The target was an oxidoreductase from Pseudomonadota, possibly a single domain of it.

Target sequence: MALKADATDAAGLTRAINEAADRFGRLDILVNSAGVLAMGPLDQFTLDDFDRTVAVNVRSVFVASQAAARRMVDGGRIINIGSTNAQRMPFAGGAAYAMSKSALVGLVKGLARDLGPRSITVNNVSPGPVDTEMNPEAGDFAAALHGLMAIPRHGKADEIAGMVAYLAGPEAAFVTGADLLIDGGFAA

Starting minibinder: MSDERIFVVEVPSEDGDIYVLAAPASDPPTASDLSDALAHVVREGDSVRIVDARGEELASDEDIRDVR

Here is the predicted structure of the unmutated complex.
């Protein structure tokens, strides 16, 4: 099933998650996917872009986690797609983005304390550059990224999905409150 | 059997919409089940598609309902 809500409509996002849980009768795993990326010179970066970045990358993740936790079975999973840019921002123009992804580092620590008694784990999977339509491996910028990495290539979607599957599985029940880098050593 | 785990993905878009996808997954879930963790929104004119990291369609305009 697929539902749409406005990022600034917390009640709408909450209803969407409630409808998903109602449709299937349970909720086991929440993934908060990658957010939006706004970059630009500090003196030209608009407050509209700042507010959108916070609403989408931070506030919506909290709202979705809160709504999901009310419906989630004990032993459930909350997994956020973070970013290596929470740990290292080597490029100009990324202050709001880096701030927004860094907020998730603190968020999972708090949620892990709140939800640990229910055996619900809360973690970030924080990739470096991944080969997607939004971040193609074949551009000039890609070469600059690879120069910063210990493993000088983009990650593959299947590599990230593999870490998410591990965290969602039974063997990861003791992993919680963690920001887990899968970034080819970008932040090392 | 109750072998399925219910997987929900919150997928933001750059225009301020957030999409909620929900589907069953295996227990334990596989990497293939969770490839939607990297889902993103593609706009093509007035059309909206939600795709995985490989560009495979997960939902289109006709599948998406506004919760209001």
């Amino acid at each position: 099933m697929a539902l749409k809500a406005d990022a600034t409509d917390a009640a709408g996002l909450t209803r969407a998650i409630n409808e998903a849980a109602d449709r299937f009768g349970r909720l086991d795993i929440l993934v908060n996917s990658a957010g939006v990326l706004a970059m630009g010179p500090l003196d030209q970066f608009t407050l509209d872009d700042f507010d959108r970045t916070v609403a989408v990358n931070v506030r919506s993740v909290f709202v979705a986690s809160q709504a999901a936790a009310r419906r989630m079975v004990d032993g459930g999973r909350i997994i956020n797609i973070g970013s290596t840019n929470a740990q290292r921002m080597p490029f100009a123009g990324g202050a709001a983005y880096a701030m927004s992804k860094s907020a998730l580092v603190g968020l999972v620590k708090g949620l892990a304390r709140d939800l640990g008694p229910r055996s619900i784990t809360v973690n970030n999977v924080s990739p470096g550059p991944v080969d997607t339509e939004m971040n193609p491996e074949a551009g000039d910028f890609a070469a600059a990224l690879h120069g910063l990495m210990a493993i000088p290539r983009h990650g593959k979607a299947d590599e990230i999905a593999g870490m998410v599957a591990y965290l969602a599985g039974p063997e990861a029940a003791f992993v919680t409150g963690a920001d887990l880098l899968i970034d080819g050593g970008f932040a090392a | 059997m109750s072998d399925e785990r219910i997987f929900v993905v919150e997928v933001p878009s750059e225009d301020g919409d957030i999409y909620v996808l929900a589907a069953p997954a295996s227990d334990p879930p596989t990497a293939s089940d969770l490839s939607d963790a990297l889902a993103h929104v593609v706009r093509e004119g007035d059309s909206v598609r939600i795709v995985d990291a490989r560009g495979e369609e997960l939902a289109s305009d006709e599948d998406i309902r506004d919760v209001r």

All structures and effects on binding described here were computed, not measured in an experiment.

## Mutant 1: position 7

Isoleucine went in place of Phe7, which lay in the binder's first strand against target Ile29 and Val31. The predicted effect was positive, and this mutant became the parent. Ile7 touched only Ile29, so added contact here did not explain the gain; its branched side chain may have suited the strand better.

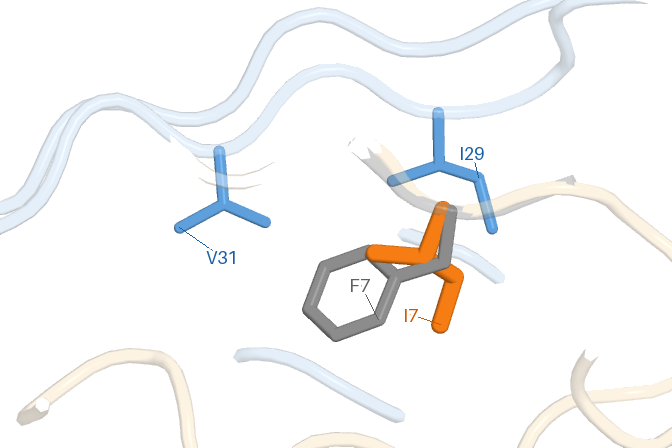
Isoleucine in place of Phe7 near target Ile29 and Val31, with the old side chain gray, the new one orange and target residues blue. Only one of the repeated predictions is pictured each time, with dashes for its possible hydrogen bonds; only those that persist from model to model count as bonds in the text.

## Mutant 2: positions 38, 39 and 64

Tyrosine replaced Leu38, arginine Ala39, and leucine Ile64, all in binder loops. Leu38 had rested on target Ile81, Ala157 and Ile160, Ala39's backbone had hydrogen-bonded to Ser33, and Ile64 had grazed residues 2–4. This mutant was predicted to bind far worse. Tyr38 touched Val130 instead, Arg39 found no lasting partner, and Leu64 met Ala2. The larger side chains may have dislodged the 38–39 loop.

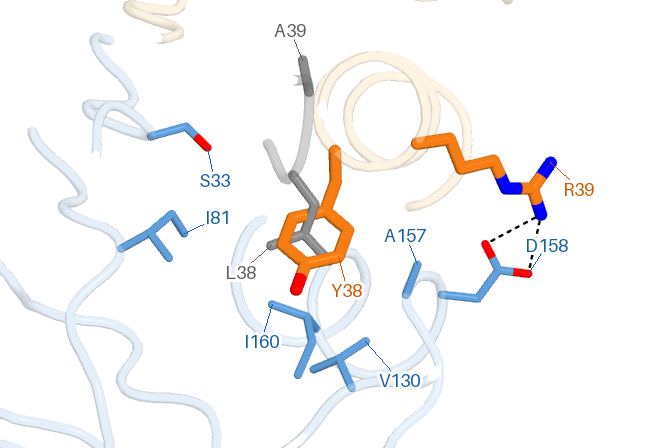
Tyrosine and arginine in place of Leu38 and Ala39, near target Ser33, Ile81, Val130 and Ile160.

## Mutant 3: positions 5, 34 and 63

The swaps were aspartate for Arg5, alanine for Leu34 and tryptophan for Asp63. Arg5 had formed a salt bridge with target Asp28, helical Leu34 had covered Val164 and Ala165, and Asp63 had brushed Ala2. A much weaker binder was expected. Asp5 put like charges together at Asp28, a plausible but unisolated cause; the other two positions kept their partners.

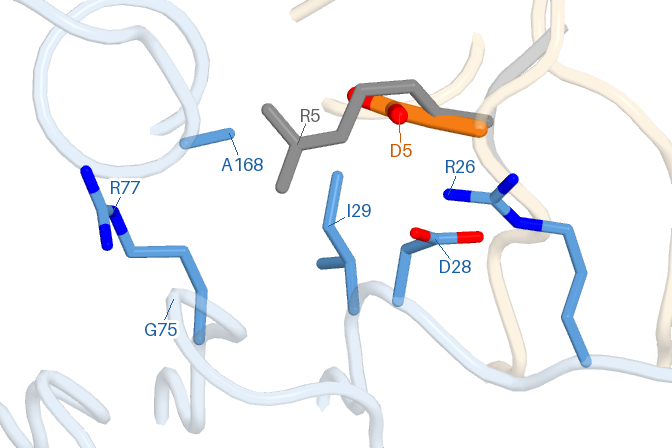
Aspartate in place of Arg5, near target Arg26, Asp28 and Ile29.

## Mutant 4: positions 10, 14 and 23

Asparagine went in place of Glu10, aspartate of Glu14, and arginine of Ala23. Glu10, in the first strand, had touched target Asn32, hydrogen-bonded to Ser60 and paired its backbone with Val31 and Ser33; the others made only glancing contact. The mutant was predicted to bind better and became the parent. Asn10 kept the pairing and hydrogen-bonded to Asn32, while the others stayed peripheral. A short, neutral amide may have fitted better than a charge, though the swaps were not separated.

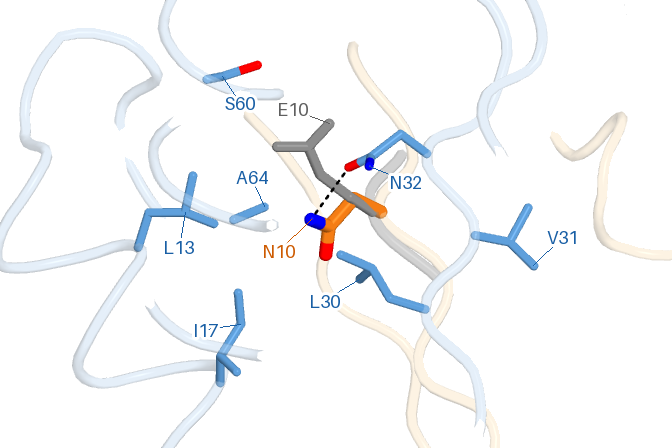
Asparagine in place of Glu10, near target Val31, Asn32 and Ser60.

## Mutant 5: position 8

Arginine took the place of Val8, a first-strand residue nestled against target Leu27 and Leu30. The predicted effect was strongly negative. Arg8 kept the backbone hydrogen bonds but left Leu30, lying against Ile17, Ala20 and Leu27. These nonpolar neighbors probably offered nothing to compensate its charge.

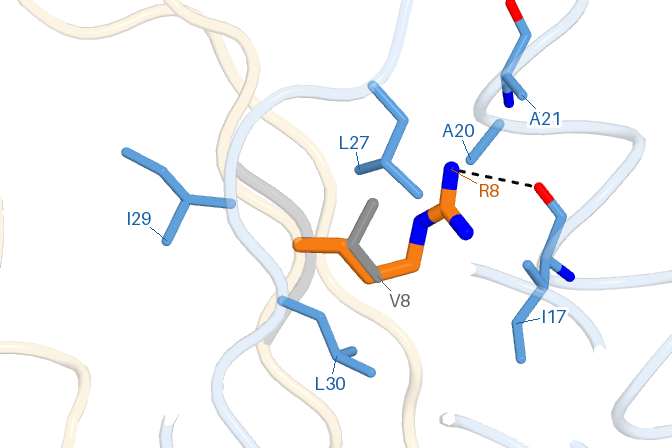
Arginine in place of Val8, among target Ile17, Ala20, Leu27 and Leu30.

## Mutant 6: positions 19, 55 and 65

Arginine replaced Tyr19, lysine Gly55, and glutamate Arg65. Tyr19, in the second strand, had leaned on target Lys4, and Gly55 had skimmed Glu133. Arg65, in the binder's tail, had paired its backbone with Ala2 and Lys4 and formed a salt bridge with Glu19. Binding was predicted to be far worse. The binder shifted position, Arg19 only grazed Leu3, and Lys55 and Glu65 held no stable contact. Repulsion from target Lys4 and Glu19 may have contributed.

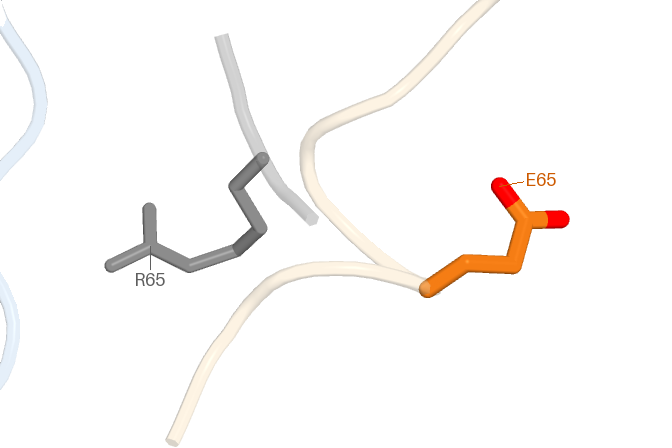
Glutamate in place of Arg65, with the old binder laid onto the new pose and no target residue close enough to draw.

## Mutant 7: position 17

Phenylalanine went in place of Asp17, which sat in the second strand against target Lys4 and near the like-charged Asp6. The predicted effect was negligible, so the parent stayed. Phe17 spread across Lys4, Ala5 and Asp6, but the broader contact brought no evident benefit.

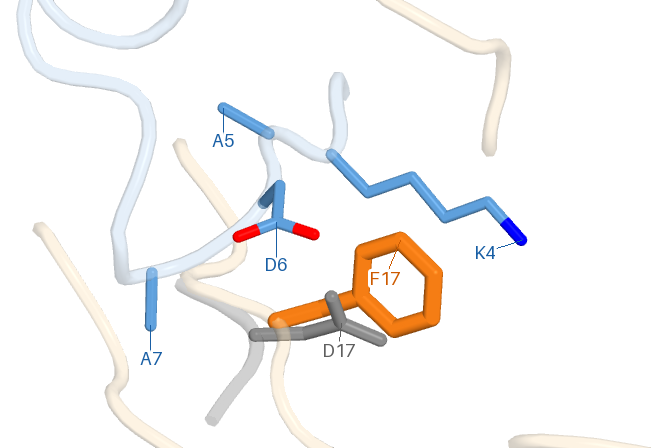
Phenylalanine in place of Asp17, beside target Lys4, Ala5 and Asp6.

## Mutant 8: position 34

Methionine replaced Leu34, which faced target Val164 and Ala165 from the binder's helix. This mutant was expected to bind about as well as the parent and was not kept. Met34 touched the same residues, consistent with one hydrophobic side chain standing in for another.

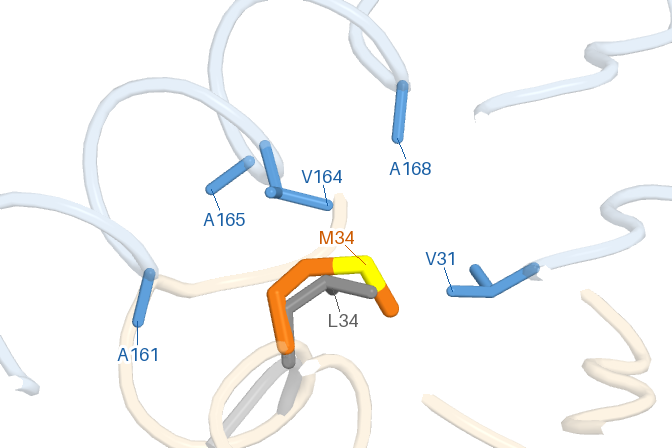
Methionine in place of Leu34, near target Ala161, Val164 and Ala165.

## Mutant 9: positions 17, 18 and 34

Phenylalanine for Asp17 and methionine for Leu34 returned, joined by alanine in place of Ile18. That second-strand residue had touched target Ala7 and Leu13 and paired its backbone with Ala5. The combination was expected to be a stronger binder and became the parent.

Ala18 gave up only Ala7, Phe17 again covered Lys4 through Asp6, and Met34 extended to Ile29 and Ala161. Binder Asn10 also settled against Leu13, Asn32 and Ala64. Alanine was never tried alone, so the gain may have belonged to the combination.

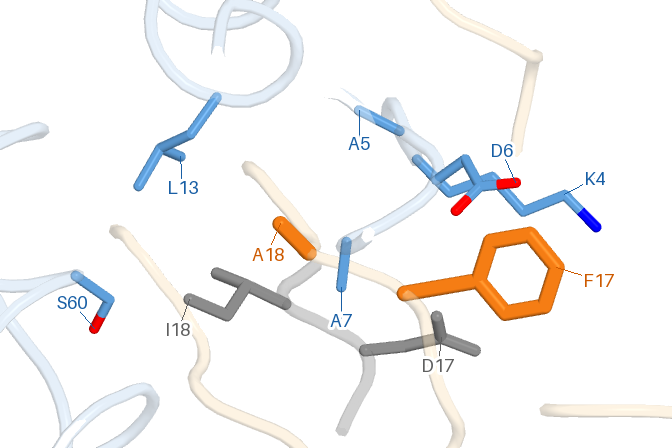
Alanine and phenylalanine in place of Ile18 and Asp17, near target Lys4 through Ala7 and Leu13.

## Mutant 10: position 4

Lysine went in place of Glu4, a loop residue that hardly reached target Arg26 and Asp28. No real change in binding was predicted, and the parent stood. Lys4 of the binder only brushed Arg26, probably too loosely for its charge to matter.

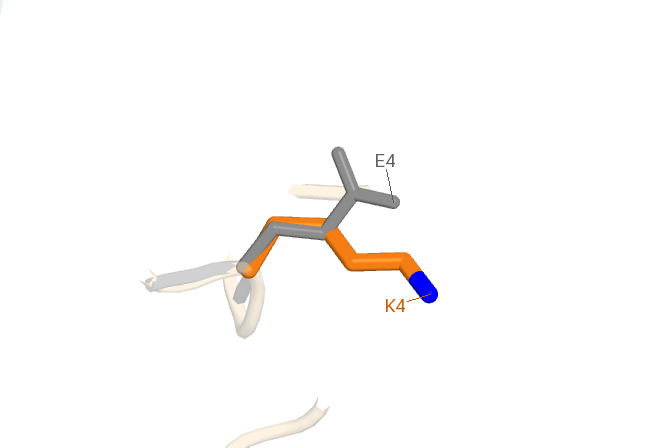
Lysine in place of Glu4, with no target residue close enough to draw.

## Mutant 11: positions 4, 48 and 63

Arginine replaced Glu4, isoleucine Val48, and glutamate Asp63. Glu4 had grazed target Arg26 and Asp28, Asp63 had grazed Ala2, and Val48 had no persistent contact. The predicted effect was neutral, leaving the parent in place. Even Ile48 only just reached target Lys4, so all three likely stayed too peripheral to count.

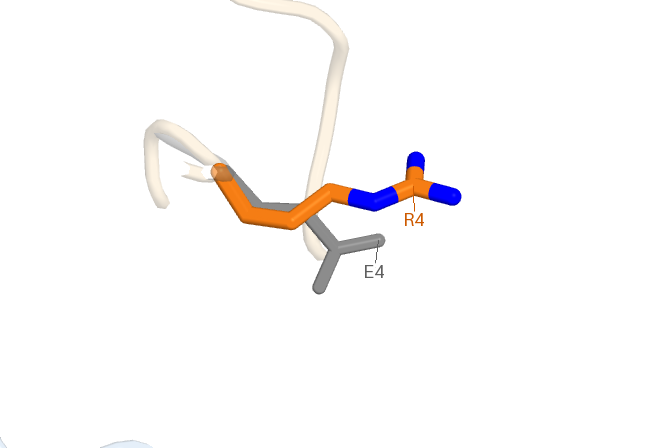
Arginine in place of Glu4, with no target residue near enough to show.

## Mutant 12: position 18

Leucine took the place of Ala18, which touched target Leu13 and paired with Ala5. The mutant was predicted to bind much like the parent, which was retained. Leu18 kept those contacts and reached Ala7. This tolerance argued against small size alone explaining mutant 9.

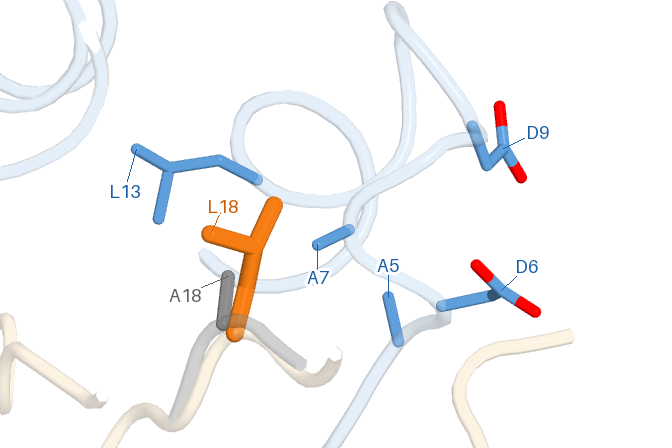
Leucine in place of Ala18, near target Ala5, Ala7 and Leu13.

## Mutant 13: positions 6, 38 and 63

The swaps were glutamine for Ile6, tryptophan for Leu38 and glutamate for Asp63. Ile6, in the first strand, had lain on target Phe24 and Arg26, Leu38 on Ile81 and Ile160, and Asp63 lightly on Ala2. The predicted effect was negative. Gln6 and Glu63 kept their partners, while Trp38 added Ala34, Pro127, Val130 and Ala157. A polar group on Phe24, or crowding by tryptophan, could have outweighed the extra contact.

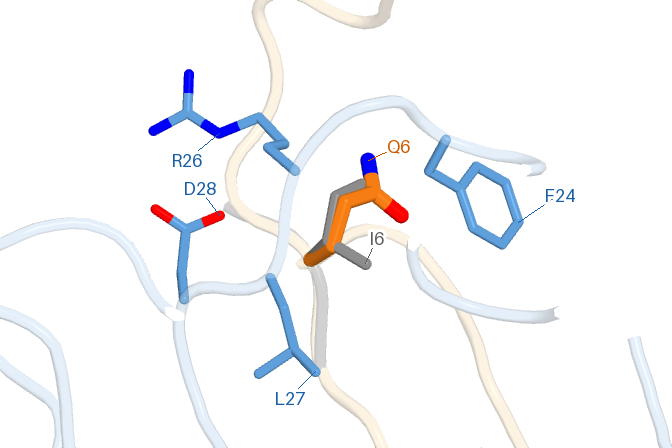
Glutamine in place of Ile6, beside target Phe24, Arg26 and Asp28.

## Mutant 14: position 68

Asparagine replaced the terminal Arg68, which touched target Glu19 and hydrogen-bonded through its backbone to Arg15 and Glu19. Predicted binding was essentially unchanged, and the swap was dropped. Asn68 hydrogen-bonded to Arg15 alone, suggesting that the Glu19 contact was dispensable.

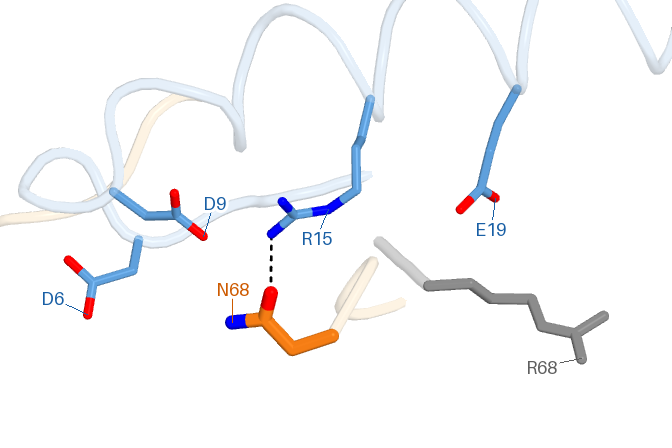
Asparagine in place of Arg68, near target Arg15 and Glu19.

## Mutant 15: positions 7, 12 and 65

Threonine went in place of Ile7, isoleucine of Pro12, and phenylalanine of Arg65. Ile7 had touched target Ile29, Pro12 the Ser33–Gly35 loop, and Arg65 Leu3. This was expected to be a weaker binder. Thr7 took over Ile6's partners, including Phe24 and Arg26, Ile12 merely skimmed Ser33, and Phe65 kept only its backbone pairing. The first strand appeared to have slipped by one residue, which may have caused the loss.

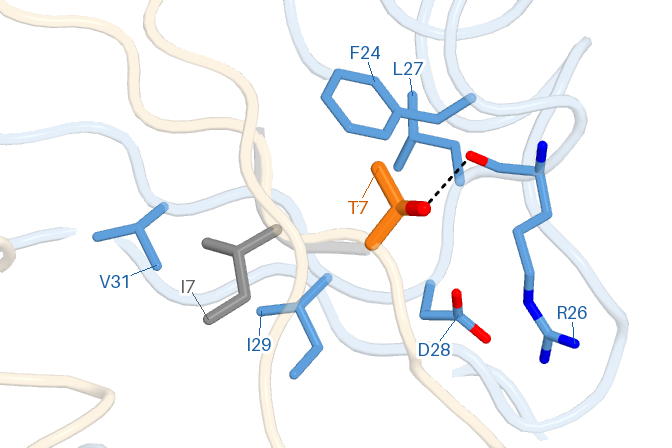
Threonine in place of Ile7, near target Phe24, Arg26 and Ile29.

## Mutant 16: positions 10, 17 and 50

Glutamine replaced Asn10, aspartate Phe17, and valine Ile50. Asn10 had fitted against target Leu13, Asn32 and Ala64, Phe17 had covered Lys4 through Asp6, and Ile50 had no steady partner. The mutant was predicted to bind worse. Gln10 hydrogen-bonded to Asn32 and Ser60, Asp17 formed a salt bridge with Lys4, and Val50 stayed clear. Packing lost at positions 10 and 17 may have mattered more than the new polar bonds.

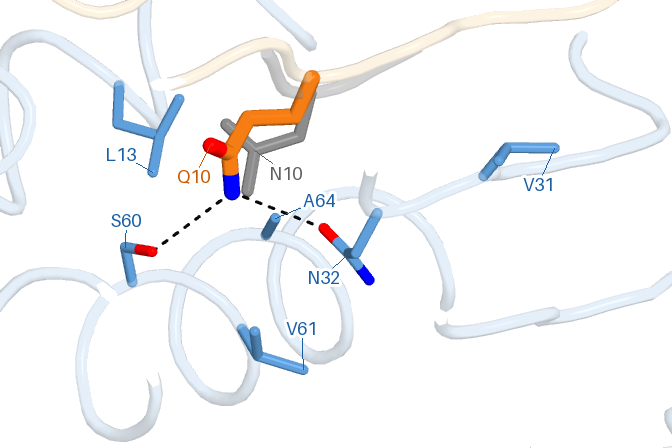
Glutamine in place of Asn10, near target Leu13, Asn32, Ser60 and Ala64.

## Mutant 17: positions 5, 13 and 53

Asparagine went in place of Arg5, tryptophan of Ser13, and glutamine of Ala53. Arg5 had formed a salt bridge with target Asp28; in the loops, Ser13 had brushed Val36 and Val56, and Ala53 residues 131–133 and Ala157. The predicted effect was negative. Asn5 touched Asp28 and Ile29, Trp13 grazed Val56, and Gln53 met Val130, Thr132 and Ala157. As in mutant 3, the lost salt bridge was a plausible cause.

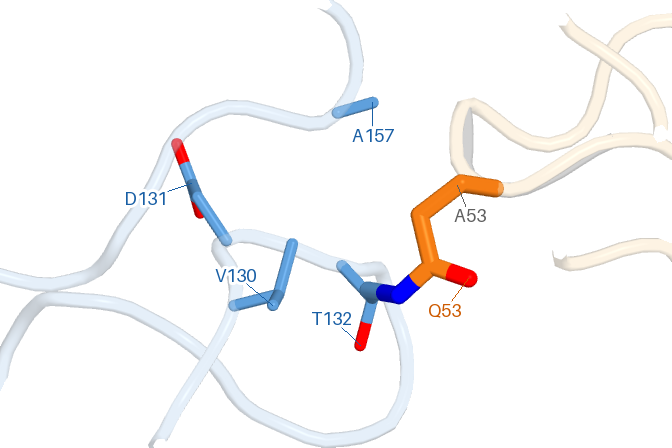
Glutamine in place of Ala53, near target Val130, Thr132 and Ala157.

## The final design

Mutant 9 was the best overall, predicted to bind far better than the start, with a confidently modelled interface. It carried Ile7, Asn10, Asp14, Phe17, Ala18, Arg23 and Met34.

Final sequence: MSDERIIVVNVPSDDGFAYVLARPASDPPTASDMSDALAHVVREGDSVRIVDARGEELASDEDIRDVR

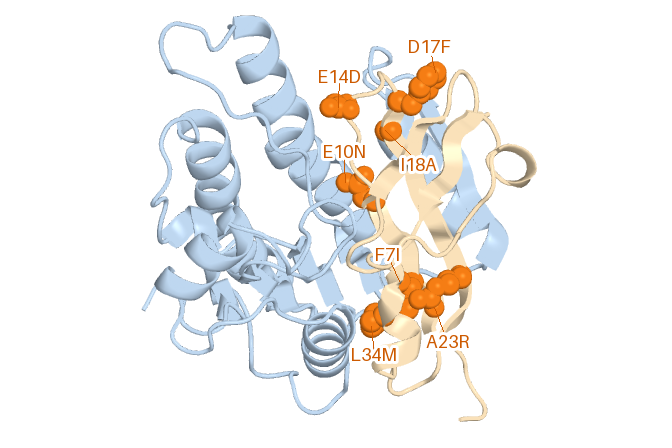
The final complex, with the target pale blue, the binder pale orange and side chains differing from the start as orange spheres.

## What the target wants

The modelled interface rested on backbone pairing: the binder's first strand with target residues 28–33, and its second strand and tail with the target's N-terminal strand. The binder's helix and following loop covered target residues 160–165.

On the binder, the predictions favored branched hydrophobic residues at 6–8, asparagine at 10, and arginine at 5 facing target Asp28. They also favored the combination of Phe17, Ala18 and Met34, with leucine tolerated at 18. Pro12, Tyr19, Leu38, Ala39 and Arg65 seemed worth keeping, although they, like Arg5 and Ile6, were changed only in groups. Positions 4 and 68 were permissive.

The clearest thing to avoid was arginine in the nonpolar site at position 8. More tentatively, the predictions disfavored acids at 5 or 65, polar residues at 6 or 7, and large aromatics at 38.